The target was a ribosome-associated protein from Bacteroidota, possibly a single domain of it.

Target sequence: MQTFELEGHDFIELNKLLKIMQLVGSGGEAKQFIDEGLVQVNGQVEKQRRKKLRKGDKVLFEGGEVVIA

Starting antibody Fv, numbered sequentially along each chain: VH: QVQLVQSGAEVKETGESLNISCKVSGNTSTIYLISWVRQMPGNGLEWMGRINPYFSITNYRPSFQGHVTISADKSTSTAYLQWRSLKASDTAMYYCARQVYTWVSRGTTSLYLAIWGQGTMVTVSS VL: EIVMTQSPLTLPVTPGAPASISCRSSQSLLEDDGYSDLDWYLQKPGQSPQLLIYLASKRASGVPDRFSGSGSGTDFTLKISRVEAEDVGVYYCMQTYFGNDFGQGTRLEIK

Backbone model:
């Protein structure tokens, strides 16, 4: 399990998190993964590309998990 | 202070294997991406590919897919660029670079190649 | 793969004069947040590349304000308002939208 630190910021958008973590190769791939329901936030399929992820949120995709801190 | 220290220059013959390294020092953060960039003699920069060491996810420029292998050892904070069989055309300077992110507005970030290694010169003779 | 095309490839400049370098991408680099994923790098003679501009227009830390970037989508420009001797080197644009691709480079020379 990997942790992403918000560093005092309120949130990070889901599509940006996926790109930063190189869980996708591009912004276009991030949109596709999210649109196809391949990403879960807090146990629920998330289809909002720019979903705001805040401290405590858990993102699950293709065998990986990131916790927002 | 984060530094990328690359392994030393290599002189090889065609057909030999090679593994060059890029050690990340001073960085203890949970997230980093390492890119490899080739510069052939007298030519510009070519992005070869990138690795996320934590998930072992790589993204290759298509022209390098299958020709090189990018890998990482998280326990030693080291990324690698590997050839199974060198060609004379592999003669080049090879850089590793760490992609870092920065906050550009609420909830949005950007990635860029902020920290570069010193380069590894690879010379392949036939 | 996104083709990045720079012009000119060689740019001789009189010290103190302005310089302008163009970069065009084969497809849009514009993200949903309104930023374009285009960076500029300088490789001084004998050195590793260094970041100058990210997101088309934002200066990296420590980069003098005589450097500015502009453009969006597919057409981008790097400007140096007053070229100094230390600015000699090769300038590269690079897209970060889909993998990474560099332009061919523009060699800035003092004439």
């Amino acid at each position: 399990m990997q942790t992403f630190e918000l560093e005092g910021h309120d949130f990070i958008e889901l599509n940006k998190l996926l790109k930063i973590m190189q869980l996708v190769g591009s912004g276009g791939e991030a949109k596709q993964f999210i649109d196809e329901g391949l990403v879960q936030v807090n146990g629920q399929v998330e289809k909002q590309r720019r979903k705001k992820l805040r401290k405590g949120d858990k993102v699950l995709f293709e065998g990986g998990e990131v916790v927002i801190a | 202070q984060v530094q990328l220290v690359q392994s030393g220059a290599e002189v090889k013959e065609t057909g030999e294997s090679l593994n060059i390294s890029c050690k990340v020092s001073g960085n203890t953060s949970t997230i980093y991406l390492i890119s490899w960039v080739r510069q052939m003699p007298g030519n510009g920069l070519e992005w070869m590919g990138r690795i996320n060491p934590y998930f072992s996810i790589t993204n290759y420029r298509p022209s390098f897919q299958g020709h090189v292998t990018i890998s990482a050892d998280k326990s030693t904070s080291t990324a690698y660029l590997q050839w199974r069989s060198l060609k004379a055309s592999d003669t080049a300077m090879y850089y590793c670079a760490r992609q870092v992110y920065t906050w550009v507005s609420r909830g949005t970030t950007s990635l860029y190649l902020a920290i570069w290694g010193q380069g590894t010169m690879v010379t392949v003779s036939s | 793969e996104i083709v990045m095309t720079q012009s000119p490839l060689t740019l001789p400049v009189t010290p103190g004069a302005p310089a302008s370098i163009s970069c065009r991408s084969s497809q849009s680099l514009l993200e949903d947040d309104g930023y374009s994923d285009l960076d500029w790098y300088l490789q001084k003679p004998g050195q590793s590349p260094q970041l100058l501009i990210y997101l088309a227009s934002k200066r990296a830390s420590g980069v003098p304000d005589r450097f500015s970037g502009s453009g969006s989508g597919t057409d981008f420009t790097l400007k140096i308002s007053r070229v100094e001797a230390e600015d000699v080197g090769v300038y590269y644009c690079m897209q970060t939208y889909f993998g990474n691709d560099f332009g061919q480079g523009t060699r800035l020379e003092i004439k």

All structures and binding effects described here were computed, and none was measured in an experiment.

The first mutant, heavy T108I/heavy T109L/light G99P, was predicted to be neutral relative to the starting design. In CDR-H3, Ile108 retained the threonine's packing against target Lys16 and added Glu13, while Leu109 extended from target Ile20 to Phe4 and Ile12. Light Pro99, like the glycine, only grazed target Gly25. Losses elsewhere, including the contact of heavy Tyr101 with target Phe4, may have offset the added packing. The starting sequence remained the working design.

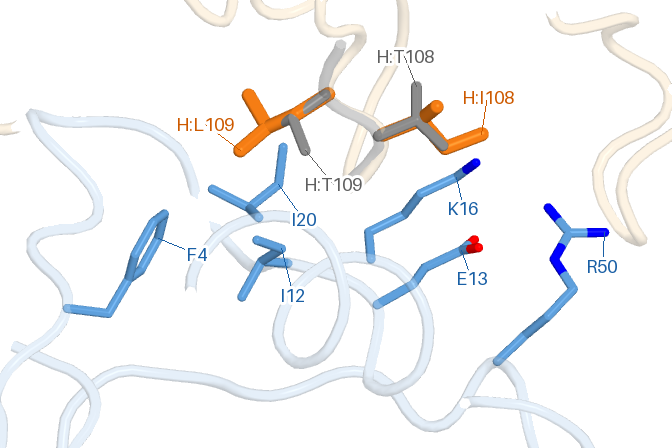
Heavy T108I/T109L near target Phe4, Ile12, Glu13, Lys16 and Ile20, with old side chains in gray, new ones in orange and target residues in blue. The close-ups each come from a single predicted structure, whose polar contacts are dashed; the text counts only contacts that most of the models share.

Heavy R106E left the modelled interaction about as strong as before and was not retained. This CDR-H3 arginine had formed a salt bridge with target Asp10, whereas the glutamate set a like charge beside it. Both packed against target Phe11, and the tolerance of charge reversal suggested that the salt bridge contributed little overall.

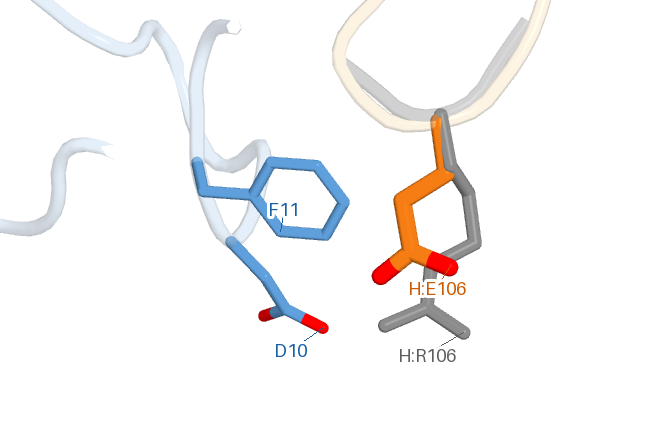
Heavy R106E with target Asp10 and Phe11.

Heavy T108S was predicted to be harmless, though no improvement. Removing the threonine's methyl group nearly abolished packing against target Lys16, so that contact appeared dispensable. The working design kept Thr108.

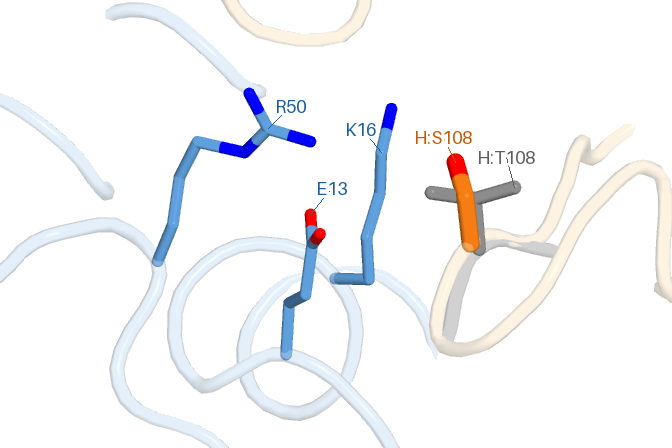
Heavy T108S with target Glu13, Lys16 and Arg50.

The mutant heavy N52L/W103M/G107F was a far poorer predicted binder and was discarded. Asn52 in CDR-H2 had hydrogen-bonded to the backbone of target Met21. In CDR-H3, Trp103 had lain against target Phe4, Leu6, His9, Phe11 and Ile12 and bonded to Glu7, while Gly107 had paired backbone to backbone with Glu13. The mutant could not be placed reliably on the target, and no single mutation could be blamed.

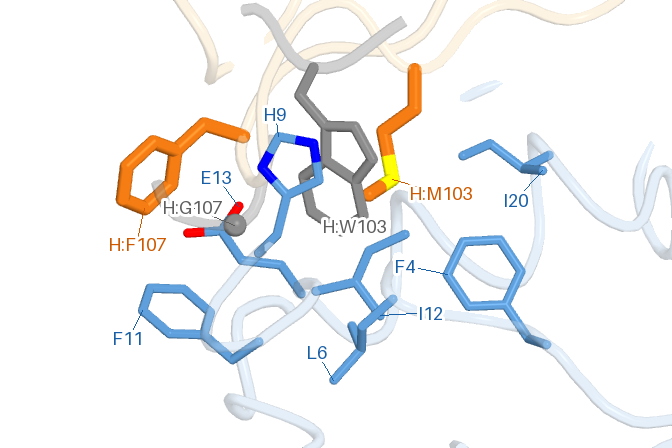
Heavy W103M/G107F with target Phe4, Leu6, His9, Phe11, Ile12 and Glu13.

With heavy T30R, the modelled interaction got stronger. The CDR-H1 threonine had made no persistent contact, but the longer, positively charged arginine formed a salt bridge with Glu7 in a target loop. That pairing probably accounted for the gain, although other contacts also shifted, with light Tyr97 bonding to target Lys31 and light Phe98 moving from target Ser26 to Glu29. This mutant became the working design.

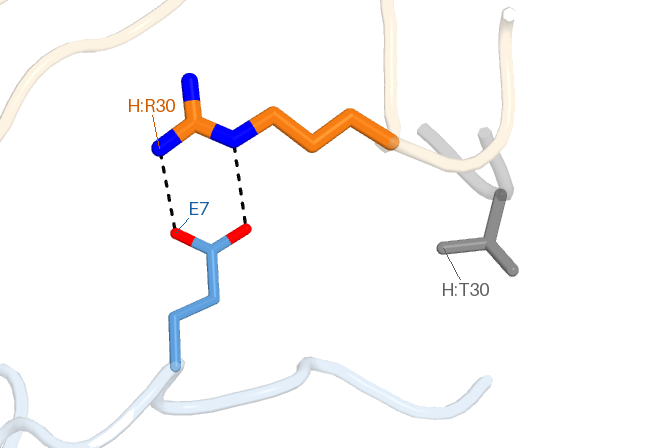
Heavy T30R with target Glu7, the old binder superimposed on the new pose.

Heavy T58E/heavy Y101R/light D33Y was predicted to be strongly deleterious. Heavy Thr58 had scarcely reached target Gln22, but heavy Tyr101 had packed against target Phe4 and Ile20, and light Asp33 had formed a salt bridge with target Lys16, albeit near the like-charged Glu13. No dependable pose emerged. Placing a charge against nonpolar residues and removing an ion pair were both plausible causes, and the mutations were dropped.

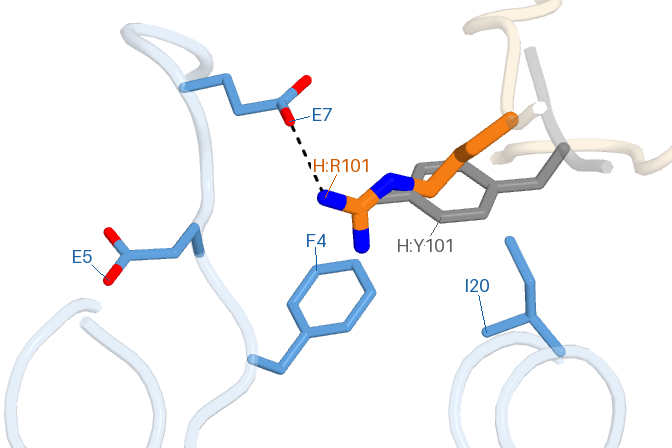
Heavy Y101R with target Phe4, Glu5, Glu7 and Ile20.

Heavy I57F/N59H/R106I underperformed the working design in silico and was set aside. In CDR-H2, Phe57 added target Leu23 to the isoleucine's contact with Gln22, while His59 lost the asparagine's marginal contact with Gln22. Ile106 stayed against target Phe11 without the salt bridge to Asp10. Since R106E had given up that bridge harmlessly, the CDR-H2 mutations were reasonable suspects, but neither was tested alone.

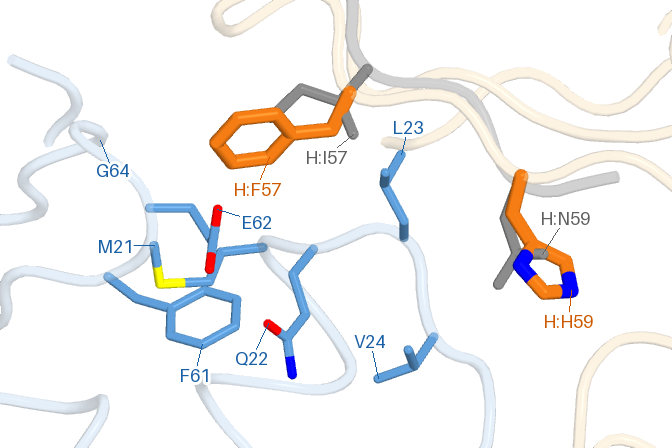
Heavy I57F/N59H with target Met21, Gln22, Leu23 and Phe61.

For heavy I57W/heavy W103N/light Y97H, predicted binding was much weaker. Heavy Trp57 left target Gln22 for Met21, Leu23 and Phe61, and light His97 exchanged the tyrosine's bond to target Lys31 for a backbone bond to Lys19. Heavy Asn103 gained hydrogen bonds to the backbone of target Glu5 and Leu6 but no longer packed against Leu6, Phe11 or Ile12. The backbone bond from heavy Gly107 to target Glu13 also disappeared. A small amide may have been a poor substitute for the broad indole ring, though its effect was not isolated. The working design was unchanged.

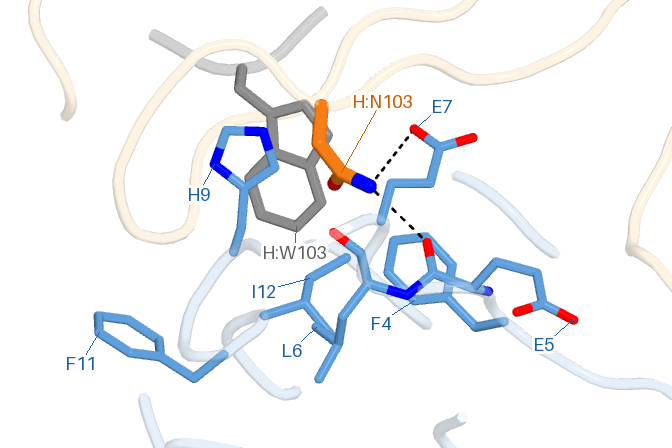
Heavy W103N with target Phe4, Glu5, Leu6, Glu7, His9, Phe11 and Ile12.

Heavy Y54D/F55L/R106E outperformed the working design in silico and replaced it. In CDR-H2, Asp54 gave up the tyrosine's packing against target Gln2, and Leu55 kept Gln2 but lost the phenylalanine's contacts with Met21 and Leu23. Glu106 remained against target Phe11 without a salt bridge to Asp10. These losses did not explain the improvement. The earlier neutrality of R106E pointed tentatively to the CDR-H2 pair, although the background had since changed.

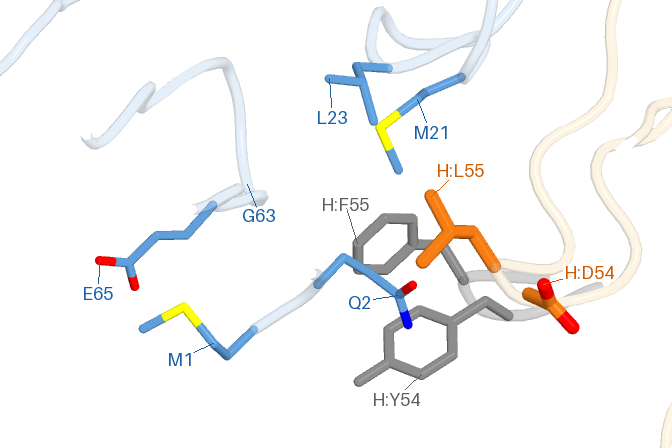
Heavy Y54D/F55L with target Gln2, Met21 and Leu23.

Heavy G107R was predicted to be very harmful and was rejected. The glycine's backbone hydrogen bond to target Glu13 gave way to a salt bridge with the same residue, which brought the arginine close to target Arg50. Light Asp32 also lost its salt bridge with target Arg49 and its backbone bond to Arg50. Close backbone pairing, which glycine readily permits, seemed more valuable here than an ion pair beside a repelling charge.

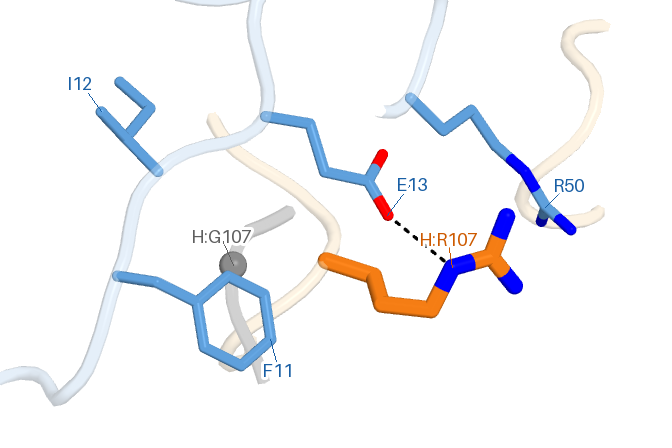
Heavy G107R with target Phe11, Ile12, Glu13 and Arg50.

Heavy I31P gave a poorer predicted binder, so Ile31 was kept. Both residues packed against target Met21, leaving the decline unexplained by contacts. Proline restricts the backbone and lacks an amide hydrogen, and it may have disturbed CDR-H1 next to Arg30.

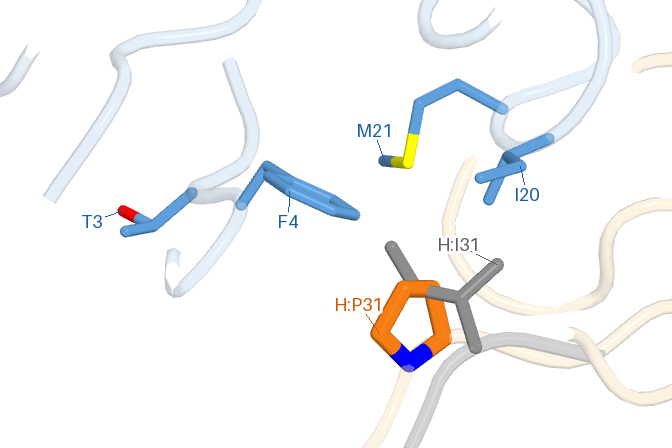
Heavy I31P with target Thr3, Phe4, Ile20 and Met21.

The modelled interaction weakened sharply with heavy T109Y, which was not adopted. The threonine had packed only against Ile20 in a target helix. The tyrosine also reached target Ile12 and Lys16 and hydrogen-bonded to the backbone of Lys16 and Ile20, so its contacts gave no reason for the loss. As leucine had been tolerated in the first mutant, the larger, rigid ring may have been difficult to accommodate.

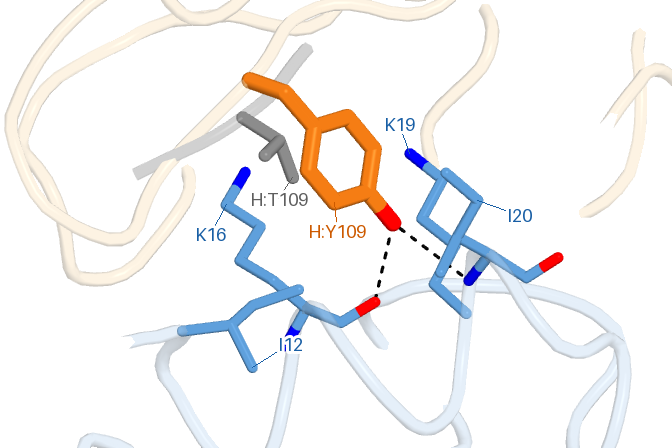
Heavy T109Y with target Ile12, Lys16, Lys19 and Ile20.

Heavy R50Y/E106F/T109Y underperformed by a wide margin in silico and was also discarded. Tyr50 in CDR-H2 preserved the arginine's packing against target Gln22 but not its hydrogen bond. Phe106 lay against target Phe11 as the glutamate had, and Tyr109 added Ile12 to its contact with Ile20. T109Y could have sufficed for the decline, given its effect alone, leaving the other mutations unresolved.

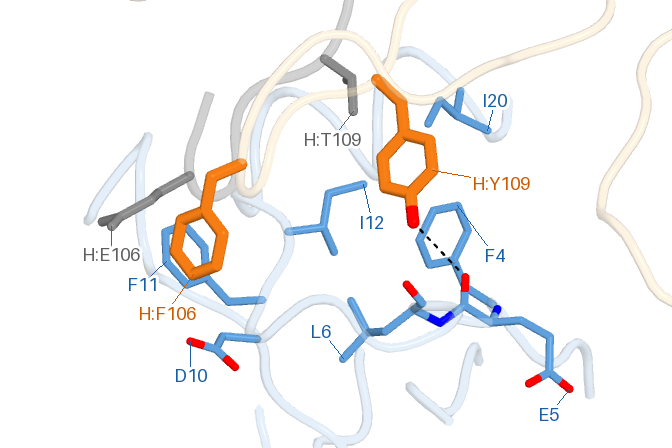
Heavy E106F/T109Y with target Phe4, Asp10, Phe11, Ile12 and Ile20.

Heavy W103Y was predicted to be highly deleterious. The tryptophan had covered target Phe4, Leu6, His9 and Ile12 and bonded to Glu7, whereas the tyrosine touched only His9. Heavy Tyr101 lost its own bond to target Glu7 as well. Aromatic character was apparently insufficient without the size and shape of the indole, and Trp103 stayed.

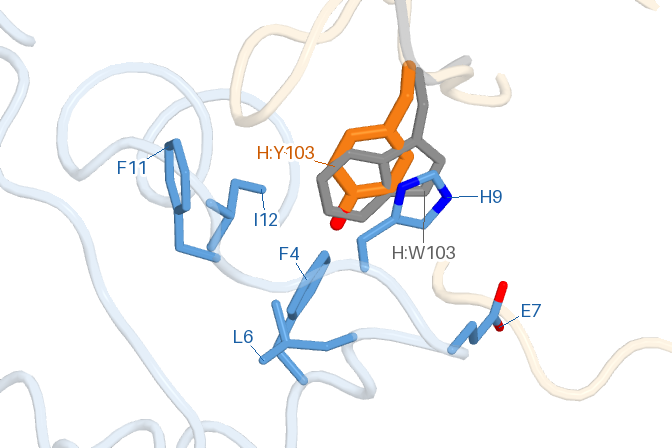
Heavy W103Y with target Phe4, Leu6, Glu7, His9, Phe11 and Ile12.

Heavy Y101K/W103Y/E106Y proved a much poorer predicted binder and was not carried forward. Lys101 abandoned target Phe4 and Glu7, packing against Ile20 and Gln22 and bonding to the Ile20 backbone. Tyr103 left the tryptophan's site for target Ile20, while Tyr106 packed on target His9 and bonded to the Phe11 backbone. The links from heavy Arg30 to target Glu7 and from heavy Gly107 to target Glu13 were lost. This suggested a displaced CDR-H3, consistent with the harm predicted for W103Y alone.

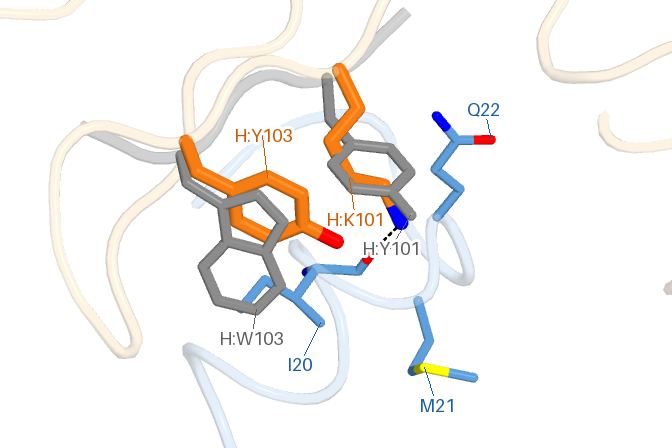
Heavy Y101K/W103Y with target Ile20, Met21 and Gln22, the old binder superimposed on the new pose.

The best design overall was heavy T30R/Y54D/F55L/R106E, with the light chain unchanged. It was a far better predicted binder than the starting design, and its interface was modelled with moderate confidence.

Final sequence: VH: QVQLVQSGAEVKETGESLNISCKVSGNTSRIYLISWVRQMPGNGLEWMGRINPDLSITNYRPSFQGHVTISADKSTSTAYLQWRSLKASDTAMYYCARQVYTWVSEGTTSLYLAIWGQGTMVTVSS VL: EIVMTQSPLTLPVTPGAPASISCRSSQSLLEDDGYSDLDWYLQKPGQSPQLLIYLASKRASGVPDRFSGSGSGTDFTLKISRVEAEDVGVYYCMQTYFGNDFGQGTRLEIK

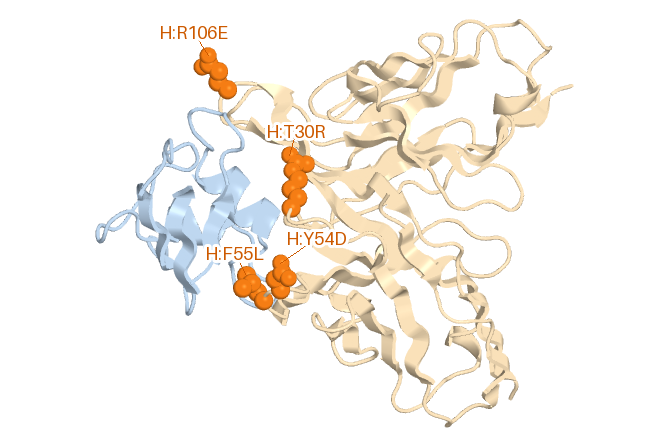
The final complex, with the target in pale blue, the binder in pale orange and side chains that differ from the start as orange spheres.

The predictions favored an interface built around CDR-H3, with tryptophan at heavy 103 covering target Phe4, Leu6, His9 and Ile12, glycine at heavy 107 pairing with the Glu13 backbone, and a modest side chain such as threonine at heavy 109 against Ile20. In CDR-H1, they favored arginine at heavy 30 opposite target Glu7 and isoleucine over proline at heavy 31. Heavy 106 and 108 were more permissive, and heavy 54 and 55 did not need aromatic rings.

Other contacts persisted but were never tested singly. Heavy Tyr101 packed against target Phe4 and Ile20, heavy Arg50 and Asn52 bonded to target Gln22 and Met21, and the acidic light residues 31, 32, 33 and 37 paired with target Lys31, Arg49, Lys16 and Lys19, respectively. The clearest changes to avoid were replacing heavy Trp103 and introducing arginine at heavy 107 or tyrosine at heavy 109, where even new contacts came with much weaker predicted binding.